A nanobody against a phage Holliday junction resolvase

Target, a Holliday junction resolvase from Caudoviricetes: MFLICLDPSLNSYGYAIFDIRNKPKLLNYGHINNNHFETKDEGKKLIHLEMFLSTLRQNYFPHKVVKEEWVNQAGLSGYKLALVHGITNKVFAFSEVEELNNKSFKKDFTGNGSASKEDVENEVKKYSKRIWHKNKELNFLTDDASDSVGIGIHWLVQNEYLPKL

Starting binder, a 121-residue nanobody: QVQLVESGGGLVQAGGSLRLSCAASGFTSRILATYWYRQAPGKEREWVAAIILRSGEARYADSVKGRFTISRDNAKNTVYLQMNSLKPEDTAVYYCNVLYDDEDEGLQWYWGQGTQVTVSA

A model of the two together, with the target as the first chain:
């Protein structure tokens, strides 16, 4: 079984893929960048994301999905986040999906509910020897994927695939 | 080394047809999806069509539905964009973009260099 880990965002959609059939291995991670579309082109961005997510769903099967919970936020950021979560839920409508609250995830994972991306990245690096199948240091030059990998590790610890370090 | 080569562009009259190819070399069977984009002068890059190579599932922008068809030949590592009933508004540089699962680097996006399509009135 695969674990698909998602950090939904309209412009920089984070993802991580684990193989959990045996000891957990991080297969892939990164982000989908939509910054080359104009701000008002949410529909084009959503079509791009839908195809990407559909590609993941079809190529990593059977799978479970873990994603950051949608939290109702005011303003334009909240509107865009709702659109992104809507398309994500549509693509994975028939998948087993678990949602994680961002502050609870950060508090439990790093010890700080307001943890920065760097704090999450540093915590993720503690697990690199246990999860990286290429025996290669994790590279978060953009840092947009560190939360997605962190979400996956947190889920793996909660579900006893990994010890808490 | 991975390479993407678009071909099949050119000059055509309105109502005509062209078939674009996106040929991949140096890739394995790990190409997961192929997207076609286009960019007209002074305009933003626009998504045109995409295909998931495992299933053959395809999607199209509304502006090209019924006129354009994306297809695959997995044996040749090539994706095609058949463009029929071309309009002057279809004039653009067309780019292929592949989602590739690199064994060493993970999921990677690769862009081609583009092929010019010009549709005269």
């Amino acid at each position: 079984m695969f674990l698909i880990c998602l950090d939904p965002s309209l412009n920089s959609y984070g993802y991580a893929i684990f193989d959990i059939r045996n000891k957990p291995k991080l297969l892939n991670y990164g982000h989908i960048n939509n910054n080359h579309f104009e701000t008002k082109d949410e529909g084009k961005k959503l079509i791009h994301l839908e195809m990407f997510l559909s590609t993941l769903r079809q190529n990593y099967f059977p799978h479970k999905v873990v994603k950051e919970e949608w939290v109702n936020q005011a303003g334009l950021s909240g509107y865009k986040l709702a659109l992104v979560h809507g398309i994500t839920n549509k693509v994975f409508a028939f998948s087993e999906v678990e949602e994680l609250n961002n502050k609870s995830f950060k508090k439990d994972f790093t010890g700080n509910g307001s943890a920065s991306k760097e704090d999450v990245e540093n915590e993720v690096k503690k697990y690199s020897k246990r999860i990286w199948h290429k025996n290669k240091e994790l590279n978060f030059l953009t840092d947009d994927a560190s939360d997605s990998v962190g979400i996956g590790i947190h889920w793996l610890v909660q579900n006893e695939y990994l010890p808490k370090l | 080394q991975v390479q993407l080569v678009e071909s099949g562009g050119g000059l055509v009259q309105a109502g005509g047809s062209l078939r674009l190819s996106c040929a991949a070399s140096g890739f394995t069977s790990r190409i997961l999806a192929t997207y076609w984009y286009r960019q007209a002068p002074g305009k933003e890059r626009e998504w045109v069509a995409a295909i998931i190579l495992r299933s053959g599932e395809a999607r199209y922008a509304d502006s090209v539905k019924g006129r354009f068809t994306i297809s695959r030949d997995n044996a040749k590592n090539t994706v095609y964009l058949q463009m029929n009933s071309l309009k002057p508004e279809d004039t653009a540089v067309y780019y292929c973009n592949v989602l590739y699962d690199d064994e060493d680097e993970g999921l990677q996006w690769y862009w081609g260099q583009g092929t010019q399509v010009t549709v005269s009135a």

The site spans a target helix running from Ile47 to Asn59 and nearby strands bearing Tyr15 and Asn28. The binder's CDR1, CDR2 and framework lie along the helix, while CDR3 reaches toward the strands. Residues are numbered sequentially along each chain, not by an antibody scheme. All structures and binding outcomes here are predictions, untested by experiment.

1. Changing aspartate 104 to glycine in CDR3 leaves predicted binding about the same. The aspartate only grazes target Lys134 and Lys136, so it seems to offer little to lose. The glycine's backbone hydrogen bonds to target His133, with no net benefit. The starting binder remains the working design.

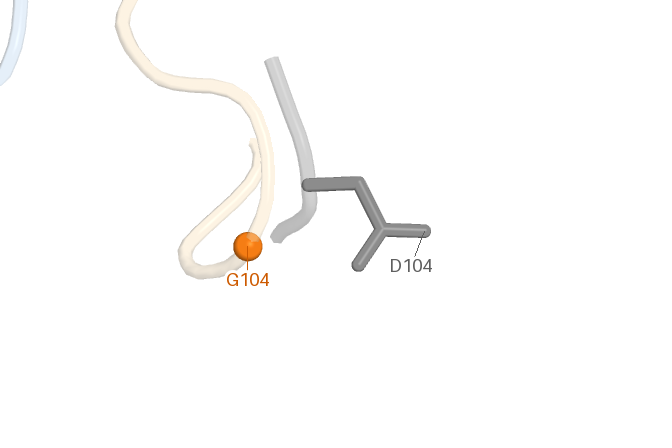
Aspartate 104 to glycine, overlaid with the old side chain gray and the new residue orange; target residues, blue in the close-ups, are too distant to appear here. These views use one predicted model apiece and draw its polar contacts as dashes; the discussion ignores those that don't recur across predictions.

2. With isoleucine 52 to leucine and glutamate 57 to serine, both in CDR2, the mutant is far less likely to bind, by the model. Ile52 had packed against target Met51, Ser54 and Gln58, and Glu57 had hydrogen bonded to Gln58. The mutant cannot be placed reliably, so its contacts are unknown and neither change can be singled out.

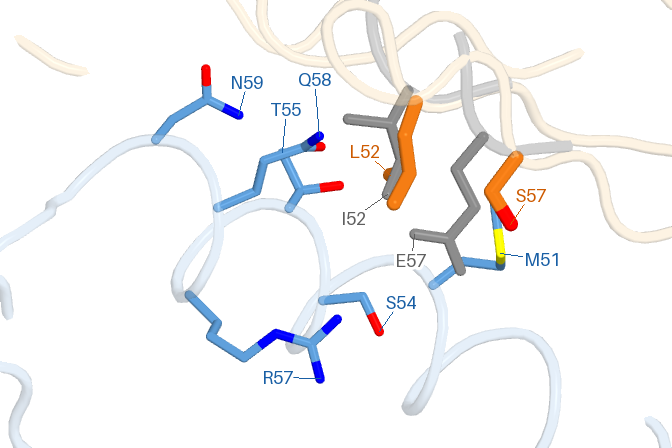
Isoleucine 52 to leucine and glutamate 57 to serine, with target Met51, Ser54 and Gln58.

3. Glutamate 105 to proline and leucine 107 to phenylalanine, in CDR3, are together expected to enhance affinity greatly. Position 105 trades a salt bridge with target Lys136 for packing on target Tyr29. Where leucine lay against target Tyr15 and Asn28, the phenyl ring also reaches Ile17, Phe52, Leu56 and Tyr60, apparently filling a hydrophobic pocket between strands and helix. This becomes the working design.

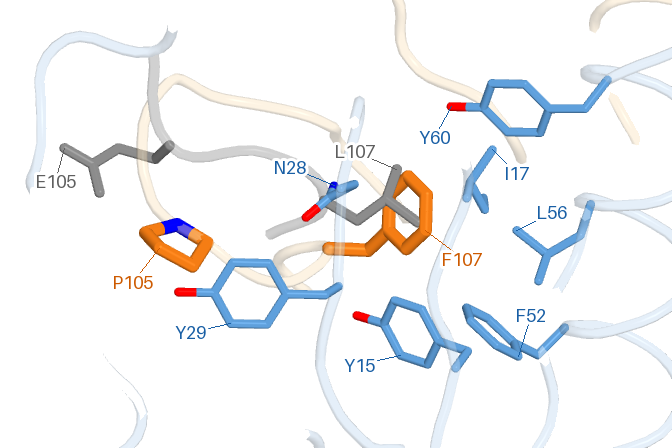
Glutamate 105 to proline and leucine 107 to phenylalanine, with target Tyr15, Ile17, Tyr29, Phe52, Leu56 and Tyr60.

4. The CDR3 mutant combining glutamate 103 to glutamine with phenylalanine 107 to tyrosine is predicted to bind much more weakly. Position 103 barely meets the target in either form, but Tyr107 keeps no stable contact and the binder shifts. The vacated pocket is the likelier cause, though this pair cannot establish it.

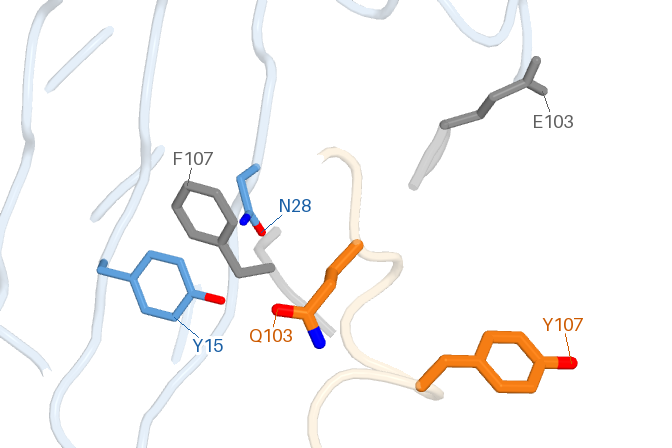
Glutamate 103 to glutamine and phenylalanine 107 to tyrosine, overlaid, with target Tyr15 and Asn28.

5. Reverting phenylalanine 107 to leucine is expected to reduce affinity sharply. Leucine retains target Tyr15 and Asn28 but loses Ile17, Phe52, Leu56 and Tyr60. Since binder Pro105 is still present, this isolates the value of the ring: a smaller hydrophobic group seems unable to span the pocket.

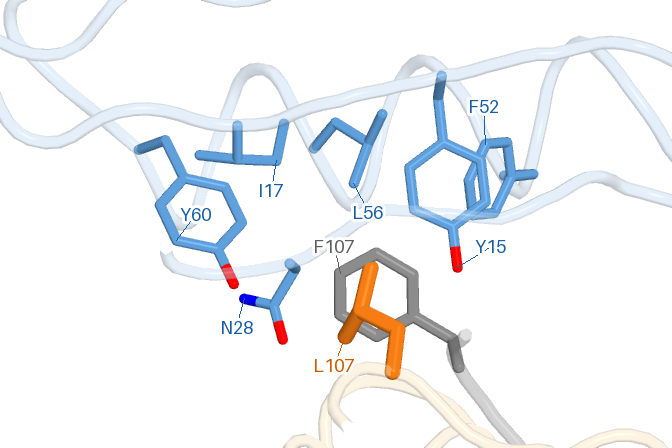
Phenylalanine 107 to leucine, with target Tyr15, Ile17, Asn28, Phe52, Leu56 and Tyr60.

6. With phenylalanine 107 to tyrosine alone, the binder is predicted to bind far worse. It shifts position, and the ring packs only on target Tyr15. The added hydroxyl probably finds too little room, or no polar partner, in the pocket. This change could by itself account for mutant 4.

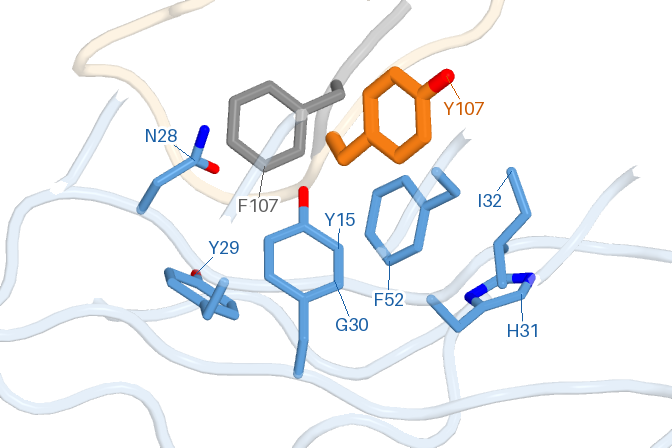
Phenylalanine 107 to tyrosine, with target Tyr15, Asn28 and Phe52.

7. Leucine 99 to tyrosine, in CDR3, gives a mutant much less likely to bind, by the model. Leucine rests on target Phe52 and Thr55; tyrosine keeps Phe52 and reaches Tyr15 and Leu56 as the binder moves. Those residues already surround binder Phe107, so the added ring may crowd the pocket.

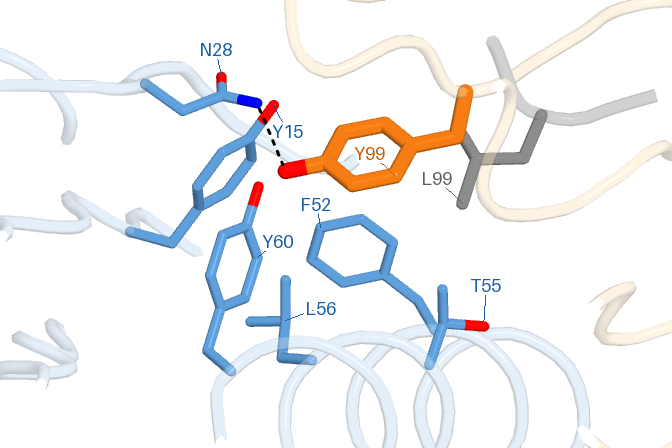
Leucine 99 to tyrosine, with target Tyr15, Phe52, Thr55 and Leu56.

8. After proline 105 to tyrosine, the binder is predicted to bind more weakly. Proline packs on target Tyr29, which the tyrosine only brushes, and the backbone hydrogen bond from binder Gly106 to target Asn28 disappears. Proline's constrained backbone may help hold the loop against this strand.

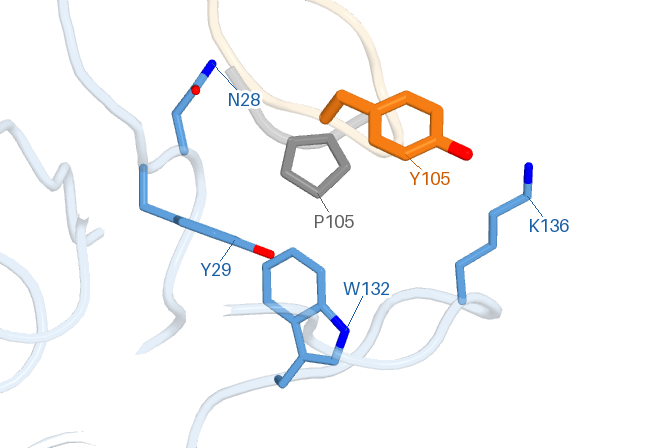
Proline 105 to tyrosine, with target Asn28, Tyr29, Trp132 and Lys136.

9. Pairing leucine 99 to phenylalanine with proline 105 to arginine is expected to reduce affinity greatly. Phe99 touches the same target residues as leucine, Phe52 and Thr55. Arg105 finds no lasting partner, and binder Gly106 again loses its bond to target Asn28. This fits a structural role for proline, although either change may contribute.

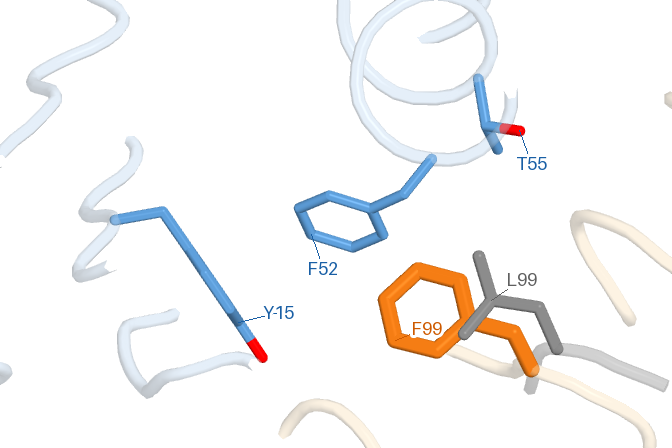
Leucine 99 to phenylalanine, with target Tyr15, Phe52 and Thr55.

10. The mutant carrying glycine 106 to proline, in CDR3, is predicted to bind more tightly. Glycine's backbone hydrogen bonds to target Asn28 and Tyr29 give way to packing on target Asp143, while binder Arg30 and Asp101 gain hydrogen bonds to target Tyr60. Consecutive prolines plausibly stiffen the loop leading into binder Phe107. This is the new working design.

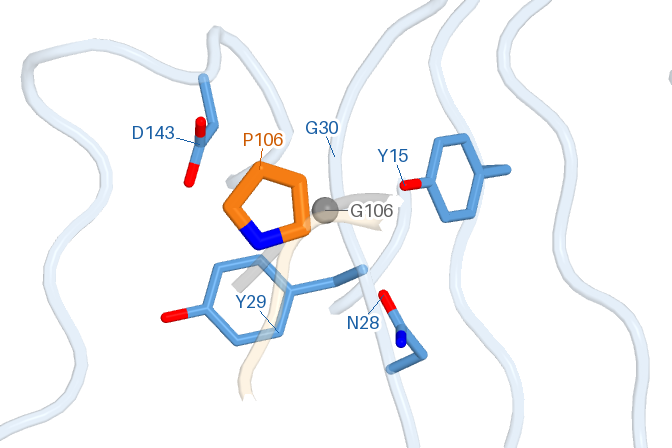
Glycine 106 to proline, with target Asn28, Tyr29 and Asp143.

11. With proline 105 to tyrosine and phenylalanine 107 to isoleucine, the mutant is predicted to bind far worse. Tyr105 exchanges target Asn28, Tyr29 and Trp132 for Lys136. Ile107 keeps target Asn28 and Tyr60 but loses Tyr15, Phe52 and Leu56, and the binder shifts. A new backbone hydrogen bond to target Leu27 does not appear to compensate.

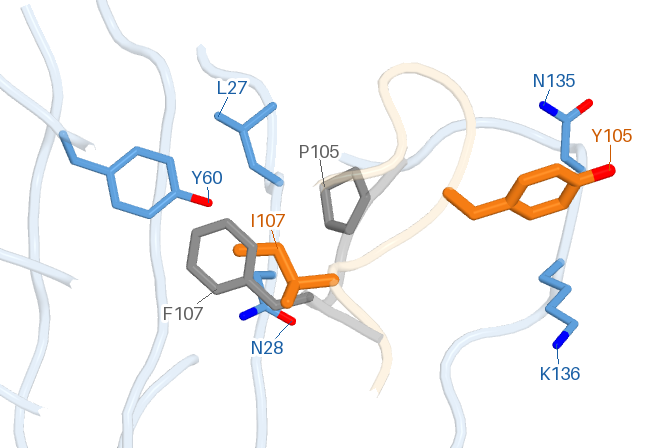
Proline 105 to tyrosine and phenylalanine 107 to isoleucine, overlaid, with target Leu27, Asn28, Tyr60 and Lys136.

12. Phenylalanine 107 to leucine, now beside both prolines, leaves the binder far less likely to bind, by the model. Leucine contacts only target Asn28, abandoning the hydrophobic residues that surrounded the ring. A stiffer loop seems no substitute for filling the pocket.

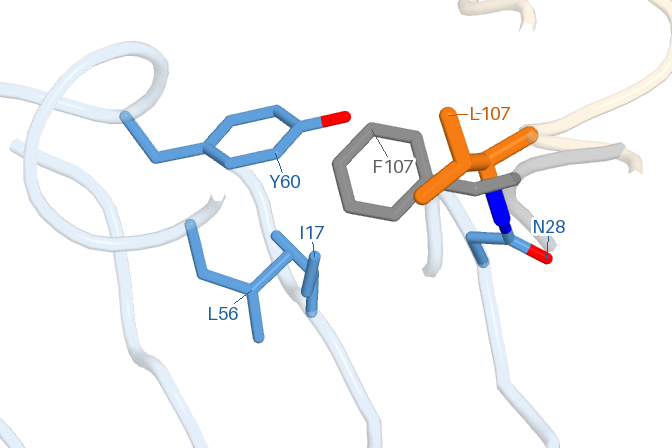
Phenylalanine 107 to leucine, overlaid, with target Ile17, Asn28, Leu56 and Tyr60.

13. Alanine 50 to isoleucine, in CDR2, makes no appreciable difference to predicted affinity. Both side chains pack on target Met51, so the extra bulk is tolerated but reaches no new partner. The working design keeps alanine.

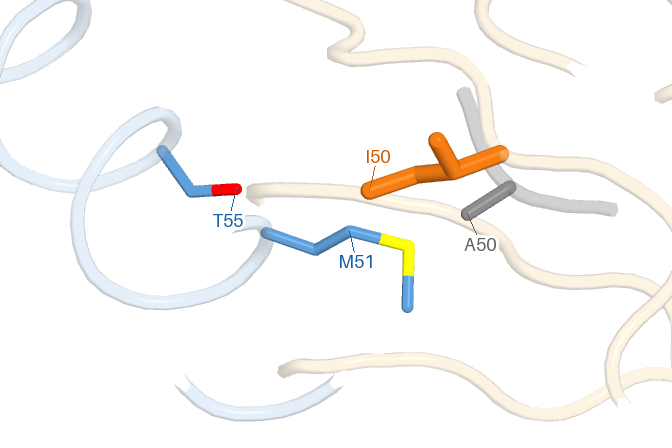
Alanine 50 to isoleucine, with target Met51 and Thr55.

14. Arginine 54 to leucine in CDR2, together with phenylalanine 107 to leucine, is predicted to weaken binding. Leu54 adds target Gln58 to the arginine's contact with Asn59, while Leu107 misses target Leu56 and Tyr60. The loss is milder than in mutant 12, hinting that Leu54 helps, but that change is not tested alone.

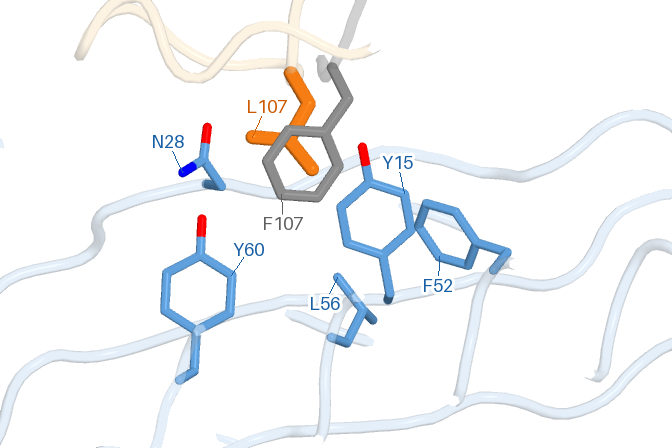
Phenylalanine 107 to leucine, with target Tyr15, Asn28, Phe52, Leu56 and Tyr60.

15. Changing proline 106 to lysine is expected to reduce affinity substantially. Packing on target Asp143 is lost, the lysine merely skims target Asn139, and binder Arg30 loses its hydrogen bond to target Tyr60. Greater loop flexibility is a plausible cause.

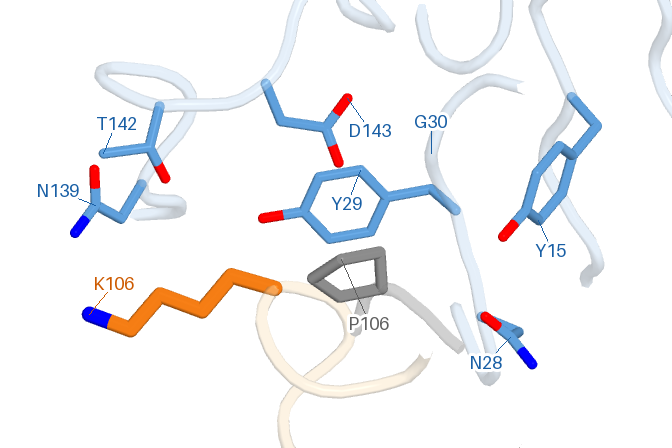
Proline 106 to lysine, with target Asn139 and Asp143.

16. The CDR3 pair aspartate 101 to threonine and proline 106 to lysine is predicted to bind much worse. Here the lysine forms a salt bridge with target Asp143 and packs on Tyr29, but Thr101 loses the aspartate's hydrogen bonds to target Asn28 and Tyr60. The charge pair does not make up for the two replacements, whose separate costs are unclear.

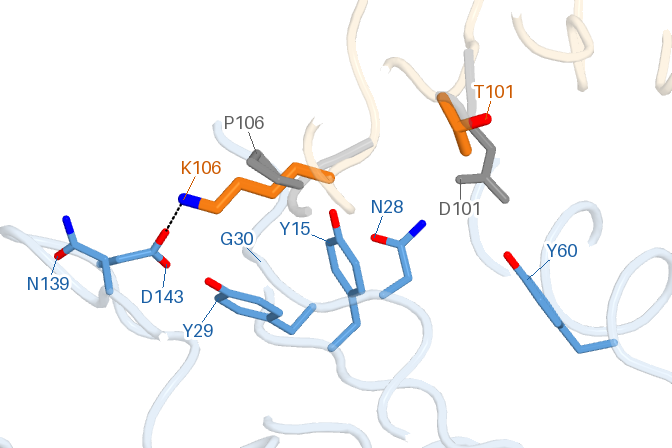
Aspartate 101 to threonine and proline 106 to lysine, with target Asn28, Tyr29, Tyr60 and Asp143.

17. With alanine 33 to leucine in CDR1, the binder is more likely to bind, by the model. Alanine scarcely reaches target Thr55, whereas leucine packs on Met51, probably filling space against the helix. Nearby, binder Tyr35 gains packing on target His36 and Phe37 and a hydrogen bond to His48. The mutant becomes the working design.

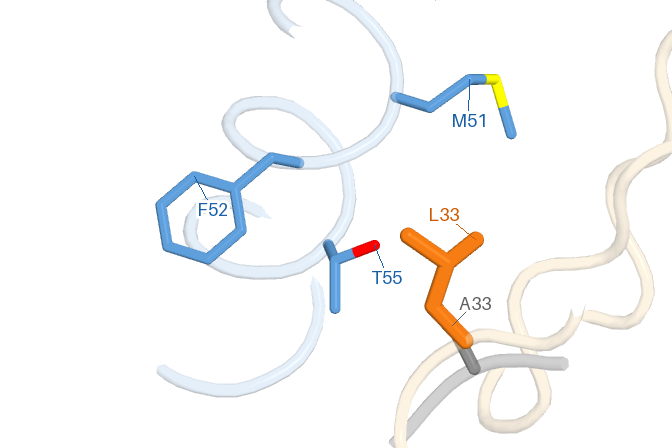
Alanine 33 to leucine, with target Met51, Phe52 and Thr55.

18. Leucine 32 to threonine in CDR1, with phenylalanine 107 to leucine, is predicted to weaken binding greatly. The shorter threonine loosens contact with target Thr55, and Leu107 retreats to target Tyr15 and Asn28. Losing the ring is costly enough elsewhere to explain this, so the threonine's share is uncertain.

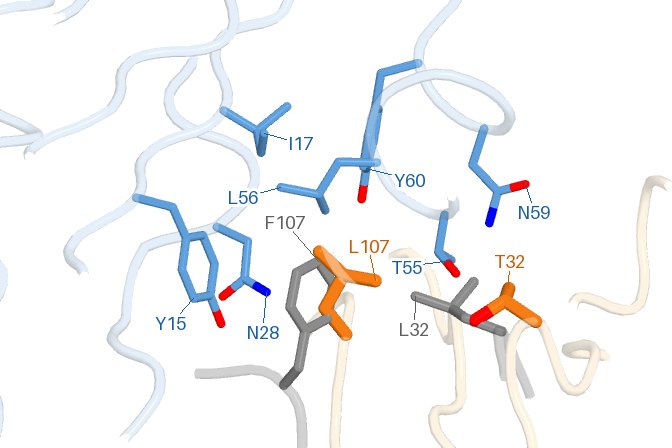
Leucine 32 to threonine and phenylalanine 107 to leucine, with target Tyr15, Ile17, Thr55, Leu56 and Tyr60.

The best design is mutant 17, which carries Leu33, Pro105, Pro106 and Phe107. Its interface is modelled with confidence, and it is predicted to bind far better than the starting binder.

Final sequence: QVQLVESGGGLVQAGGSLRLSCAASGFTSRILLTYWYRQAPGKEREWVAAIILRSGEARYADSVKGRFTISRDNAKNTVYLQMNSLKPEDTAVYYCNVLYDDEDPPFQWYWGQGTQVTVSA

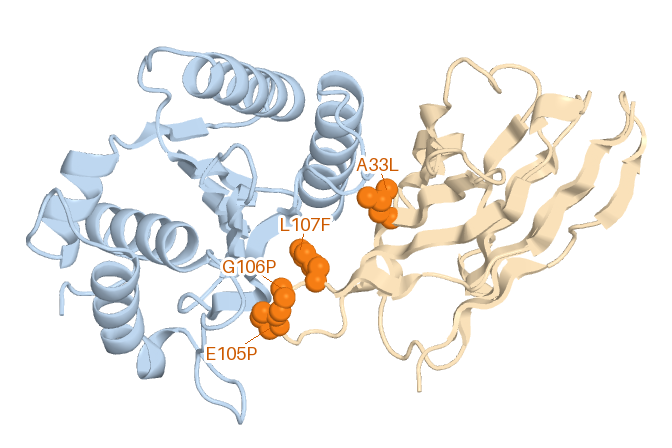
The final complex, with the target pale blue, the binder pale orange and the changed side chains as orange spheres.

Above all, the predictions favor phenylalanine at binder position 107, in the pocket of target Tyr15, Ile17, Phe52, Leu56 and Tyr60. They favor prolines at binder positions 105 and 106, the first packed against target Asn28, Tyr29 and Trp132, the second probably serving mainly to shape the loop.

Along the helix, they favor leucine over alanine at binder position 33, against target Met51, while extra bulk at position 50 brings no gain. Binder Leu99 on target Phe52 is worth keeping. So, on less direct evidence, are binder Ile52 and Glu57, which supply packing and a hydrogen bond at target Gln58.

The predictions argue against leucine or tyrosine at binder position 107, tyrosine at 99 or 105, and lysine at 106. On this surface, close hydrophobic fit and a constrained CDR3 appear to count for more than added bulk or an extra salt bridge.